Researcher: Which surface does this minibinder cover on its target, NADH-quinone oxidoreductase subunit 2 from Akkermansiaceae?

Target: MSDYAENAIDATIAHQPSPGERFYPAFEVTPELDAAASEYVTHYPEGKQKSAVLPILHEIQKKFGFISADAIAWVGEKLNISAAHVLGVVTFYPGLRQMCPGKTHIRVCRTLSCAMAGADSLFDAICARLGIDKSGIDHHHPIGVSPDGLWSVEGVECLANCGFGPNMMVNDLLYEKVTPELLEEVIAKHQNA

Starting binder: PEFRPDMTPRQLMRFFYRLRRLGASEALAAALAALFDDDEIDAFLSTPYMRRLYRRLMREAAQ

The two are predicted to dock like this:
């Protein structure tokens, strides 16, 4: 059995608890979610309805923070595709996640050119500053969450020209040439919530 | 994994699985890419994020 199939089975069977879960509702199929999914299906030509998989997954992640095993199973049933197919989509796209993030999620670009510009130092600095245990962060479990659930960090592939590194996204906002001073400013801004 | 400019869309998707999942076997990447038909692969690779990543890799290969 392939390593990826084993990881998919584990994700389906076992819930990975996260301190960030207190900030997000548990996954459930509400009439509103089901209606939104059906609406996305209408955006695609006959015979291409499974292409709605990505917008449906984004809708789920927006509402519930991450793509749980129950969500994977439901999307598969909704679109008449296998759970493995849905998991393949979730694991392909760097913006989709299988573990609940913190209230504020930081993505650090870690491509080779960003790493040479200091992205690994930025990643380490974020973990140290926010109390995130990076020993549990790897390619299969890419998200570290602070013990209070307020913050999470993830290494991702670069979305833009890496000459402006080190780069991070805080929720949906891109920050370039991130210094320790800028990092503190961003942290202080979100602590006002 | 090494990027090549002449990769087919299916080869490129397998490459991205290996890049995304360092340590993933070629067999796992092939199995995951095989879940999708050609139209799905073209759609996935045509998203703005994937197009930007592809352009970055093409630039690096041209160095």
């Amino acid at each position: 059995m392939s390593d990826y199939a084993e990881n998919a089975i584990d994700a389906t069977i076992a819930h990975q608890p996260s301190p960030g879960e207190r900030f997000y509702p548990a996954f459930e199929v509400t009439p509103e979610l089901d209606a939104a999914a059906s609406e996305y299906v209408t955006h695609y030509p006959e015979g291409k309805q499974k292409s709605a998989v990505l917008p449906i997954l984004h809708e789920i992640q927006k509402k519930f923070g991450f793509i749980s095993a129950d969500a994977i199973a439901w999307v598969g049933e909704k679109l008449n595709i296998s759970a493995a197919h849905v998991l393949g989509v979730v694991t392909f796209y760097p913006g989709l996640r299988q573990m609940c993030p913190g209230k504020t999620h930081i993505r650090v670009c870690r491509t080779l050119s960003c790493a040479m510009a200091g992205a690994d130092s930025l990643f380490d600095a974020i973990c140290a500053r926010l109390g995130i245990d990076k020993s549990g962060i790897d390619h299969h479990h890419p998200i570290g969450v602070s013990p209070d659930g307020l913050w999470s960090v993830e290494g991702v592939e670069c979305l833009a020209n890496c000459g402006f590194g080190p780069n991070m996204m805080v929720n949906d906002l891109l920050y370039e040439k991130v210094t320790p001073e800028l990092l503190e400013e961003v942290i202080a801004k979100h602590q006002n919530a | 994994p090494e990027f090549r400019p002449d990769m087919t869309p299916r080869q490129l998707m397998r490459f991205f699985y290996r890049l995304r999942r360092l340590g993933a076997s070629e067999a796992l990447a092939a199995a995951l890419a095989a879940l999708f038909d050609d139209d799905e692969i073209d759609a996935f690779l045509s998203t703005p994020y994937m197009r930007r990543l592809y352009r970055r890799l093409m630039r690096e290969a041209a160095q």

Modeller: Its four helices cover a largely hydrophobic patch running from target A84 to P94, including V89, F92 and Y93. Beside this, acidic binder residues pair with target K48 and K50. All structures and outcomes here are computed from predicted interfaces, not measured. Each design is compared with the reference, the best so far, initially the starting binder.

Researcher: What does T47K do to binding strength?

Modeller: Predicted binding strength drops sharply. Binder T47 sits in a loop against target Y93, and with lysine there the binder has no reliable placement. A long, charged side chain probably fits poorly where compact threonine meets the ring.

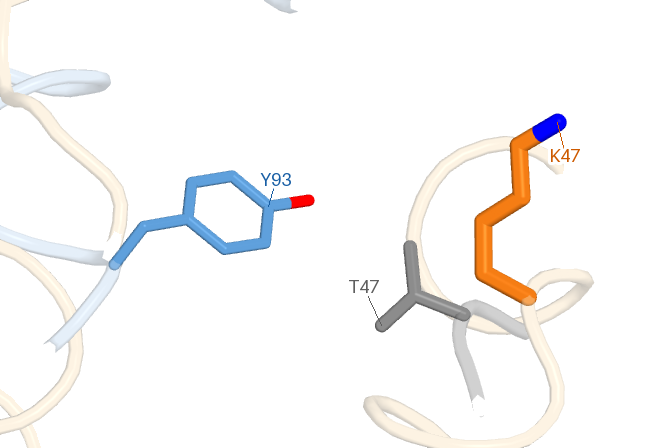
T47K overlaid on the reference pose near target Y93, with the old side chain gray, the new one orange and target residues blue. These views use one predicted model apiece and draw its polar contacts as dashes; the text follows the consensus of the predictions, so the two can differ.

Researcher: If we make F44K, do we lose affinity?

Modeller: Yes, predicted affinity falls steeply. In binder helix 3, F44 rests on target V89 and Y93, and its backbone hydrogen bonds to Y93. The lysine design finds no convincing pose, plausibly because it puts a charge into a hydrophobic contact.

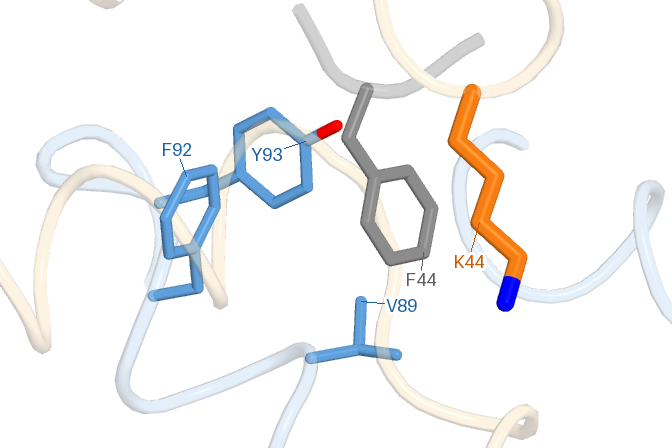
F44K overlaid on the reference pose, with target V89, F92 and Y93.

Researcher: What verdict would you give L32F with L35S?

Modeller: Unfavourable; modelled binding goes down. Both lie in binder helix 2, where L32 has no steady target contact, while L35 touches target A84 and makes a backbone hydrogen bond to H85. The pose becomes uncertain. Added bulk at 32 or lost hydrophobic surface at 35 could be responsible.

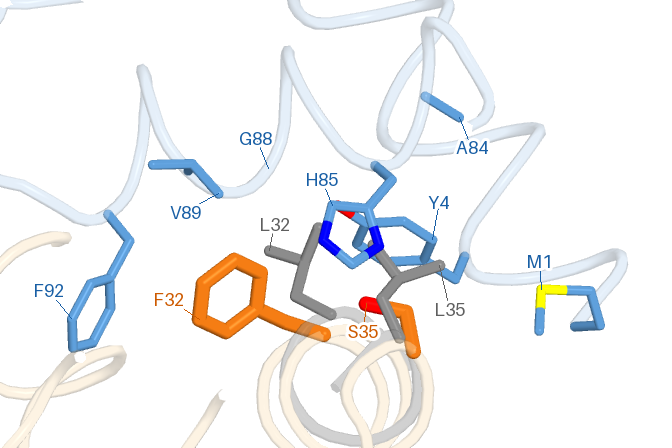
L32F and L35S, with target Y4, A84, H85, G88 and F92.

Researcher: Is L32H alone a stronger binder than the reference, or a weaker one?

Modeller: A stronger one, as predicted, and it becomes the reference. Unlike leucine, the histidine reaches target Y4, G88 and F92 and hydrogen bonds to the G88 backbone. Binder A31 and L35 also gain contact with target Y4. In exchange, binder Y17 loses its G88 bond and F92 contact, and F44 its bond to Y93. A ring that can both pack and hydrogen bond seems to suit this spot.

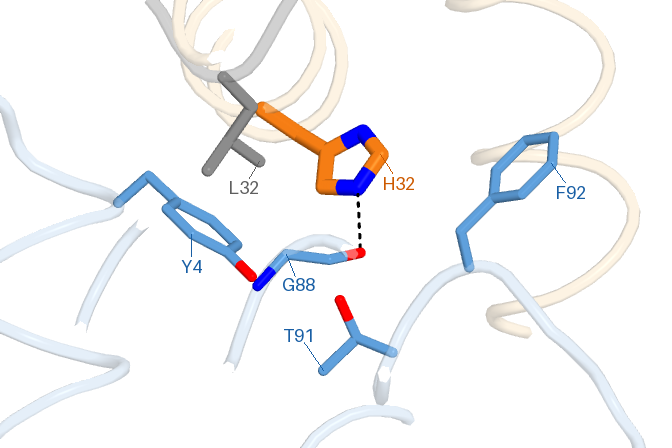
L32H, with target Y4, G88, T91 and F92.

Researcher: How do L28W and Y49N together affect binding strength?

Modeller: Computed binding strength decreases. In helix 2, tryptophan keeps leucine's contact with target Y4. In helix 4, asparagine gives up tyrosine's contact with target P94 and its hydrogen bond to the C158 backbone. Binder H32 also lets go of G88, and A31 of Y4, although Y17 recovers its earlier contacts. Losing the tyrosine is a plausible cause, but neither substitution is isolated.

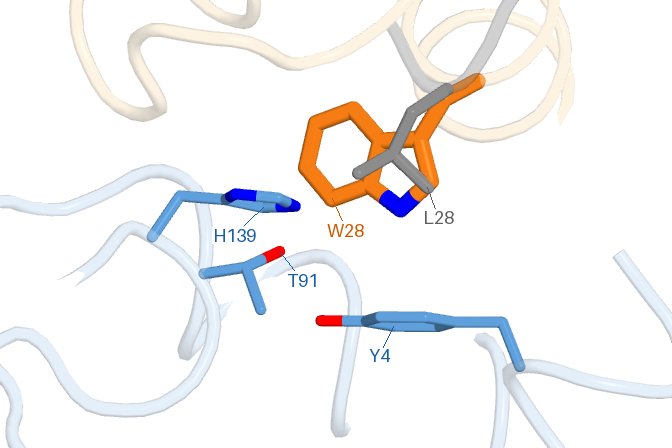
L28W, with target Y4, T91 and H139.

Researcher: Does L35E cost us affinity?

Modeller: Yes, predicted affinity falls. Binder L35 lies against target Y4 and A84. Glutamate keeps Y4 and adds a backbone hydrogen bond to target H85, but loses A84. That small nonpolar side chain probably prefers leucine to a carboxylate as its neighbour.

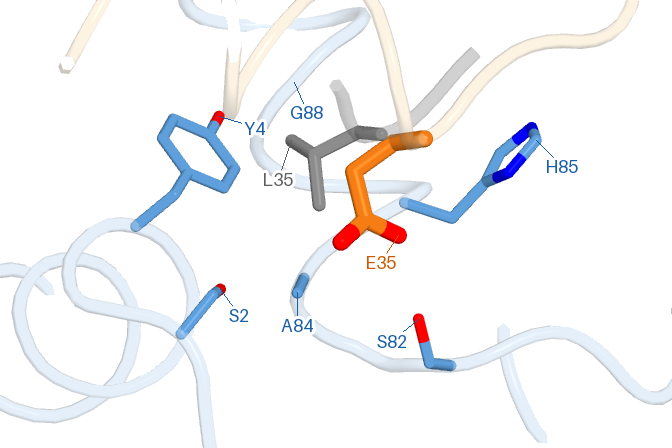
L35E, with target Y4, A84 and H85.

Researcher: How would you judge M13R?

Modeller: Strongly unfavourable; expected binding goes far down. M13, in binder helix 1, sits against target F92, and the arginine design cannot be placed with confidence. Methionine can mould itself around an aromatic ring, whereas arginine's charge is likely costly to bury there.

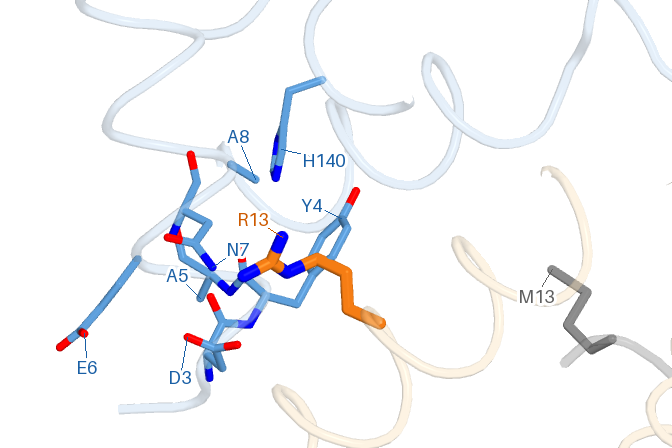
M13R overlaid on the reference pose, with target Y4, A5, A8 and H140.

Researcher: Does combining R21Y and F44M give a stronger binder or a weaker one?

Modeller: A much weaker one, by prediction. Binder loop residue R21 contacts target T91 and H139 and hydrogen bonds to the H139 backbone, while F44 meets target Y93. With both replaced, no dependable pose emerges. Tyrosine may fail to reproduce arginine's reach and bonding, but this design cannot separate the substitutions.

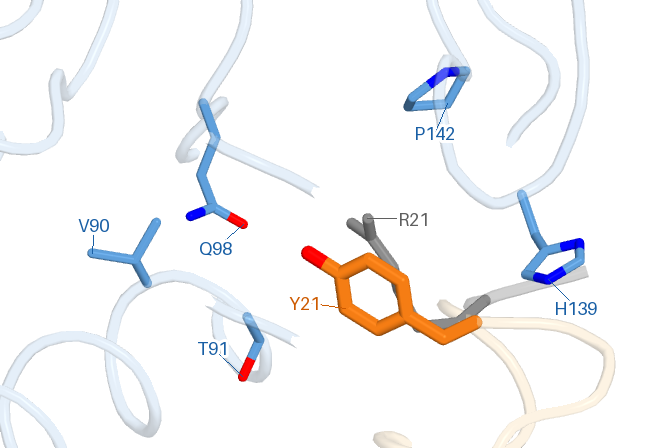
R21Y, with target V90, T91, Q98 and H139.

Researcher: What is the impact of D39I?

Modeller: Modelled binding strength decreases greatly. D39, in binder helix 3, forms a salt bridge with target K48. Isoleucine cannot pair with that charge, and the binder's position becomes unresolved, suggesting that the bridge helps hold it in place.

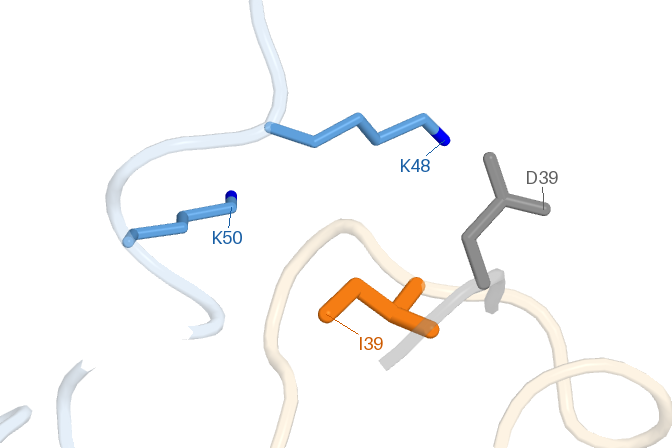
D39I overlaid on the reference pose, with target K48 and K50.

Researcher: If we make Y17V and R56I, do we lose affinity?

Modeller: Yes, a large loss is predicted. Binder Y17 in helix 1 leans on target T91, while R56 in helix 4 touches target C162 and hydrogen bonds to S113. The new design has no trustworthy pose. Both replacements are shorter and lack side-chain hydrogen bonding, so either could be the cause.

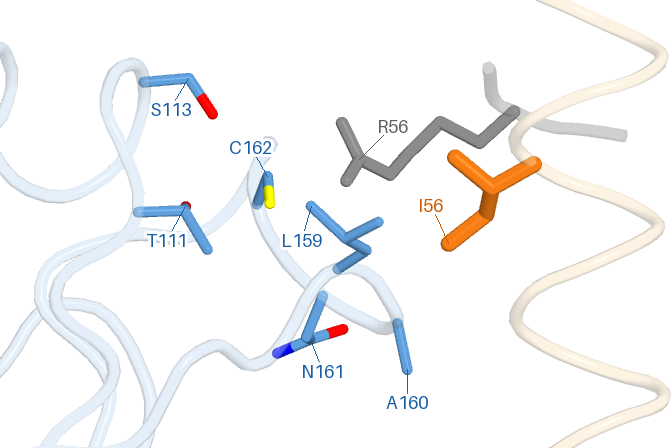
R56I, with target T111, S113 and C162.

Researcher: What is your verdict on F36T?

Modeller: Very unfavourable; computed binding drops a long way. From a binder loop, F36 spreads across target H85, G88 and V89. With threonine, no clear binding arrangement remains. Glycine leaves room for a broad ring on the target helix, and threonine is probably too small to fill it.

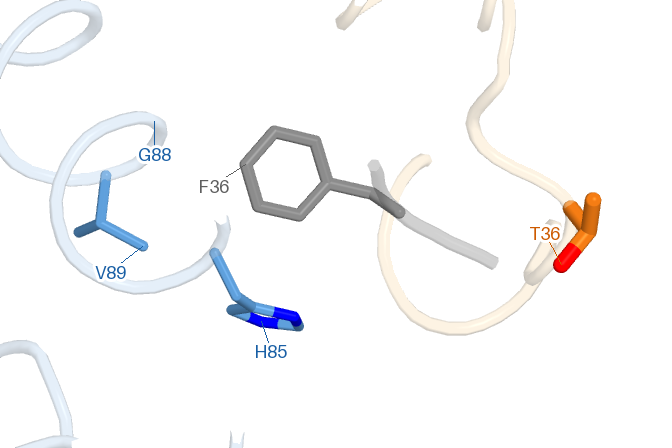
F36T overlaid on the reference pose, with target H85, G88 and V89.

Researcher: Is the G23R design stronger or weaker than the reference?

Modeller: Neither; it is predicted to bind about equally, so glycine stays. Binder G23, in a loop, only grazes target H139. Arginine makes fuller contact, and binder R21 gains a hydrogen bond to the target T91 backbone. These added contacts do not explain the flat result.

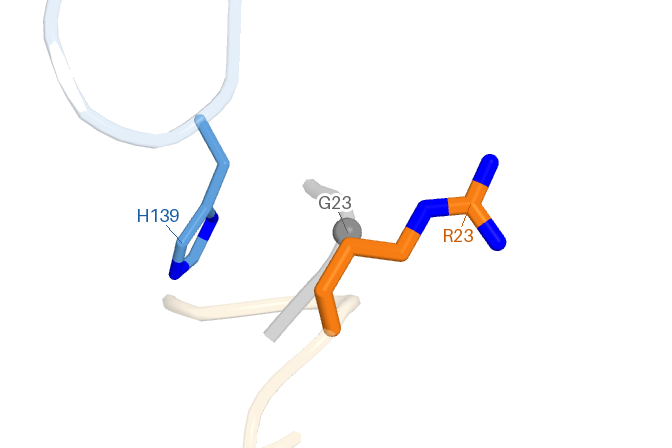
G23R, with target H139.

Researcher: What happens to binding strength with L53W?

Modeller: It decreases sharply in the prediction. L53, in binder helix 4, nestles against target C158, and the tryptophan design has no well-defined pose. The large, rigid indole may not fit the space that leucine occupies.

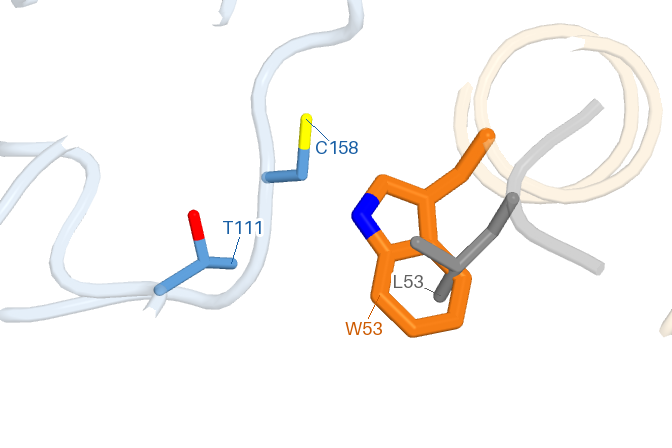
L53W, with target T111 and C158.

Researcher: Do we lose affinity with L19Y and F44M together?

Modeller: No, we gain a great deal of predicted affinity, and this becomes the reference. In helix 1, L19 rests on target E157, whereas tyrosine lightly brushes T111, E157 and C158. Binder F44 contacts only target Y93, but methionine reaches V89, F92 and Y93 and restores the backbone hydrogen bond to Y93. Binder A31 loses target Y4.

Flexible methionine may fit the patch more closely, though the gain belongs to the pair. Its presence here also makes R21Y the likelier culprit in the earlier pairing.

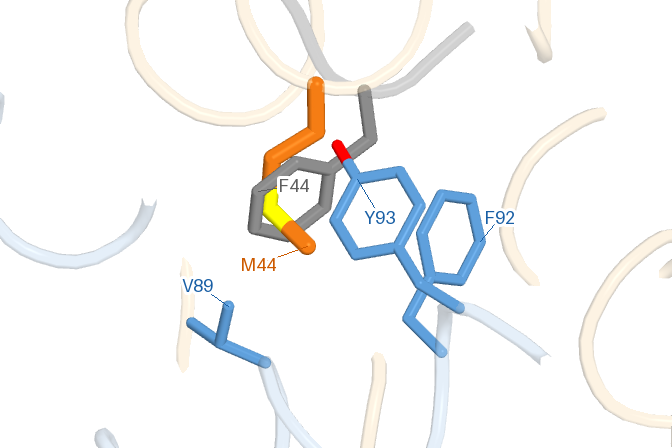
F44M, with target V89, F92 and Y93.

Researcher: What verdict does A24M get?

Modeller: Favourable; predicted binding goes up, and the substitution is kept. Binder loop residue A24 has no consistent target contact, while the longer methionine just reaches target T91. Binder R20 loses its contact with target Y93. So light a new touch does not fully explain the gain.

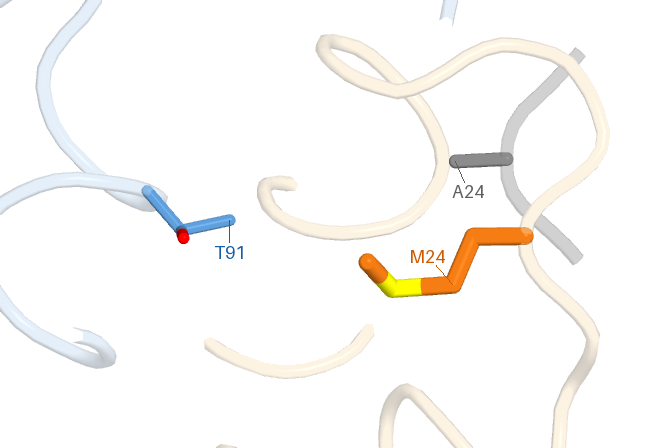
A24M, with target T91.

Researcher: Which design is best overall?

Modeller: The one carrying L19Y, A24M, L32H and F44M, which has a confidently modelled interface and is predicted to bind far better than the start.

Its sequence: PEFRPDMTPRQLMRFFYRYRRLGMSEALAAAHAALFDDDEIDAMLSTPYMRRLYRRLMREAAQ

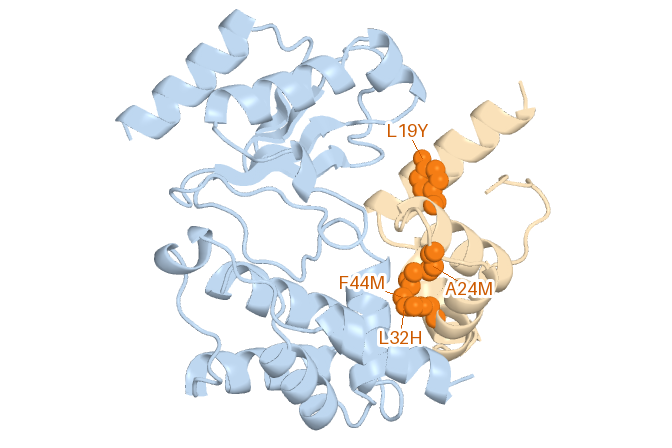
The whole final complex, with the target pale blue, the binder pale orange and side chains that differ from the start as orange spheres.

Researcher: What does this target want from a binder?

Modeller: The predictions favour hydrophobic cover of the central patch: binder M13 on target F92, L35 on A84, a broad ring at 36 over H85, G88 and V89, and a nonpolar residue at 44, best seen as methionine paired with Y19. Compact T47 suits target Y93. Histidine at binder 32 and methionine at 24 also help, although neither holds a steady contact in the final complex.

Around that centre, they favour an acid at binder 39 facing target K48, while D37 and E40 pair with K50. They also support keeping binder Y17 and R21 by target T91, and Y49 and R56 by C158, though that evidence comes only from paired substitutions. They argue against positive charge at binder 13, 44 or 47, an acid at 35, a small residue at 36, a nonpolar one at 39 and a bulky ring at 53.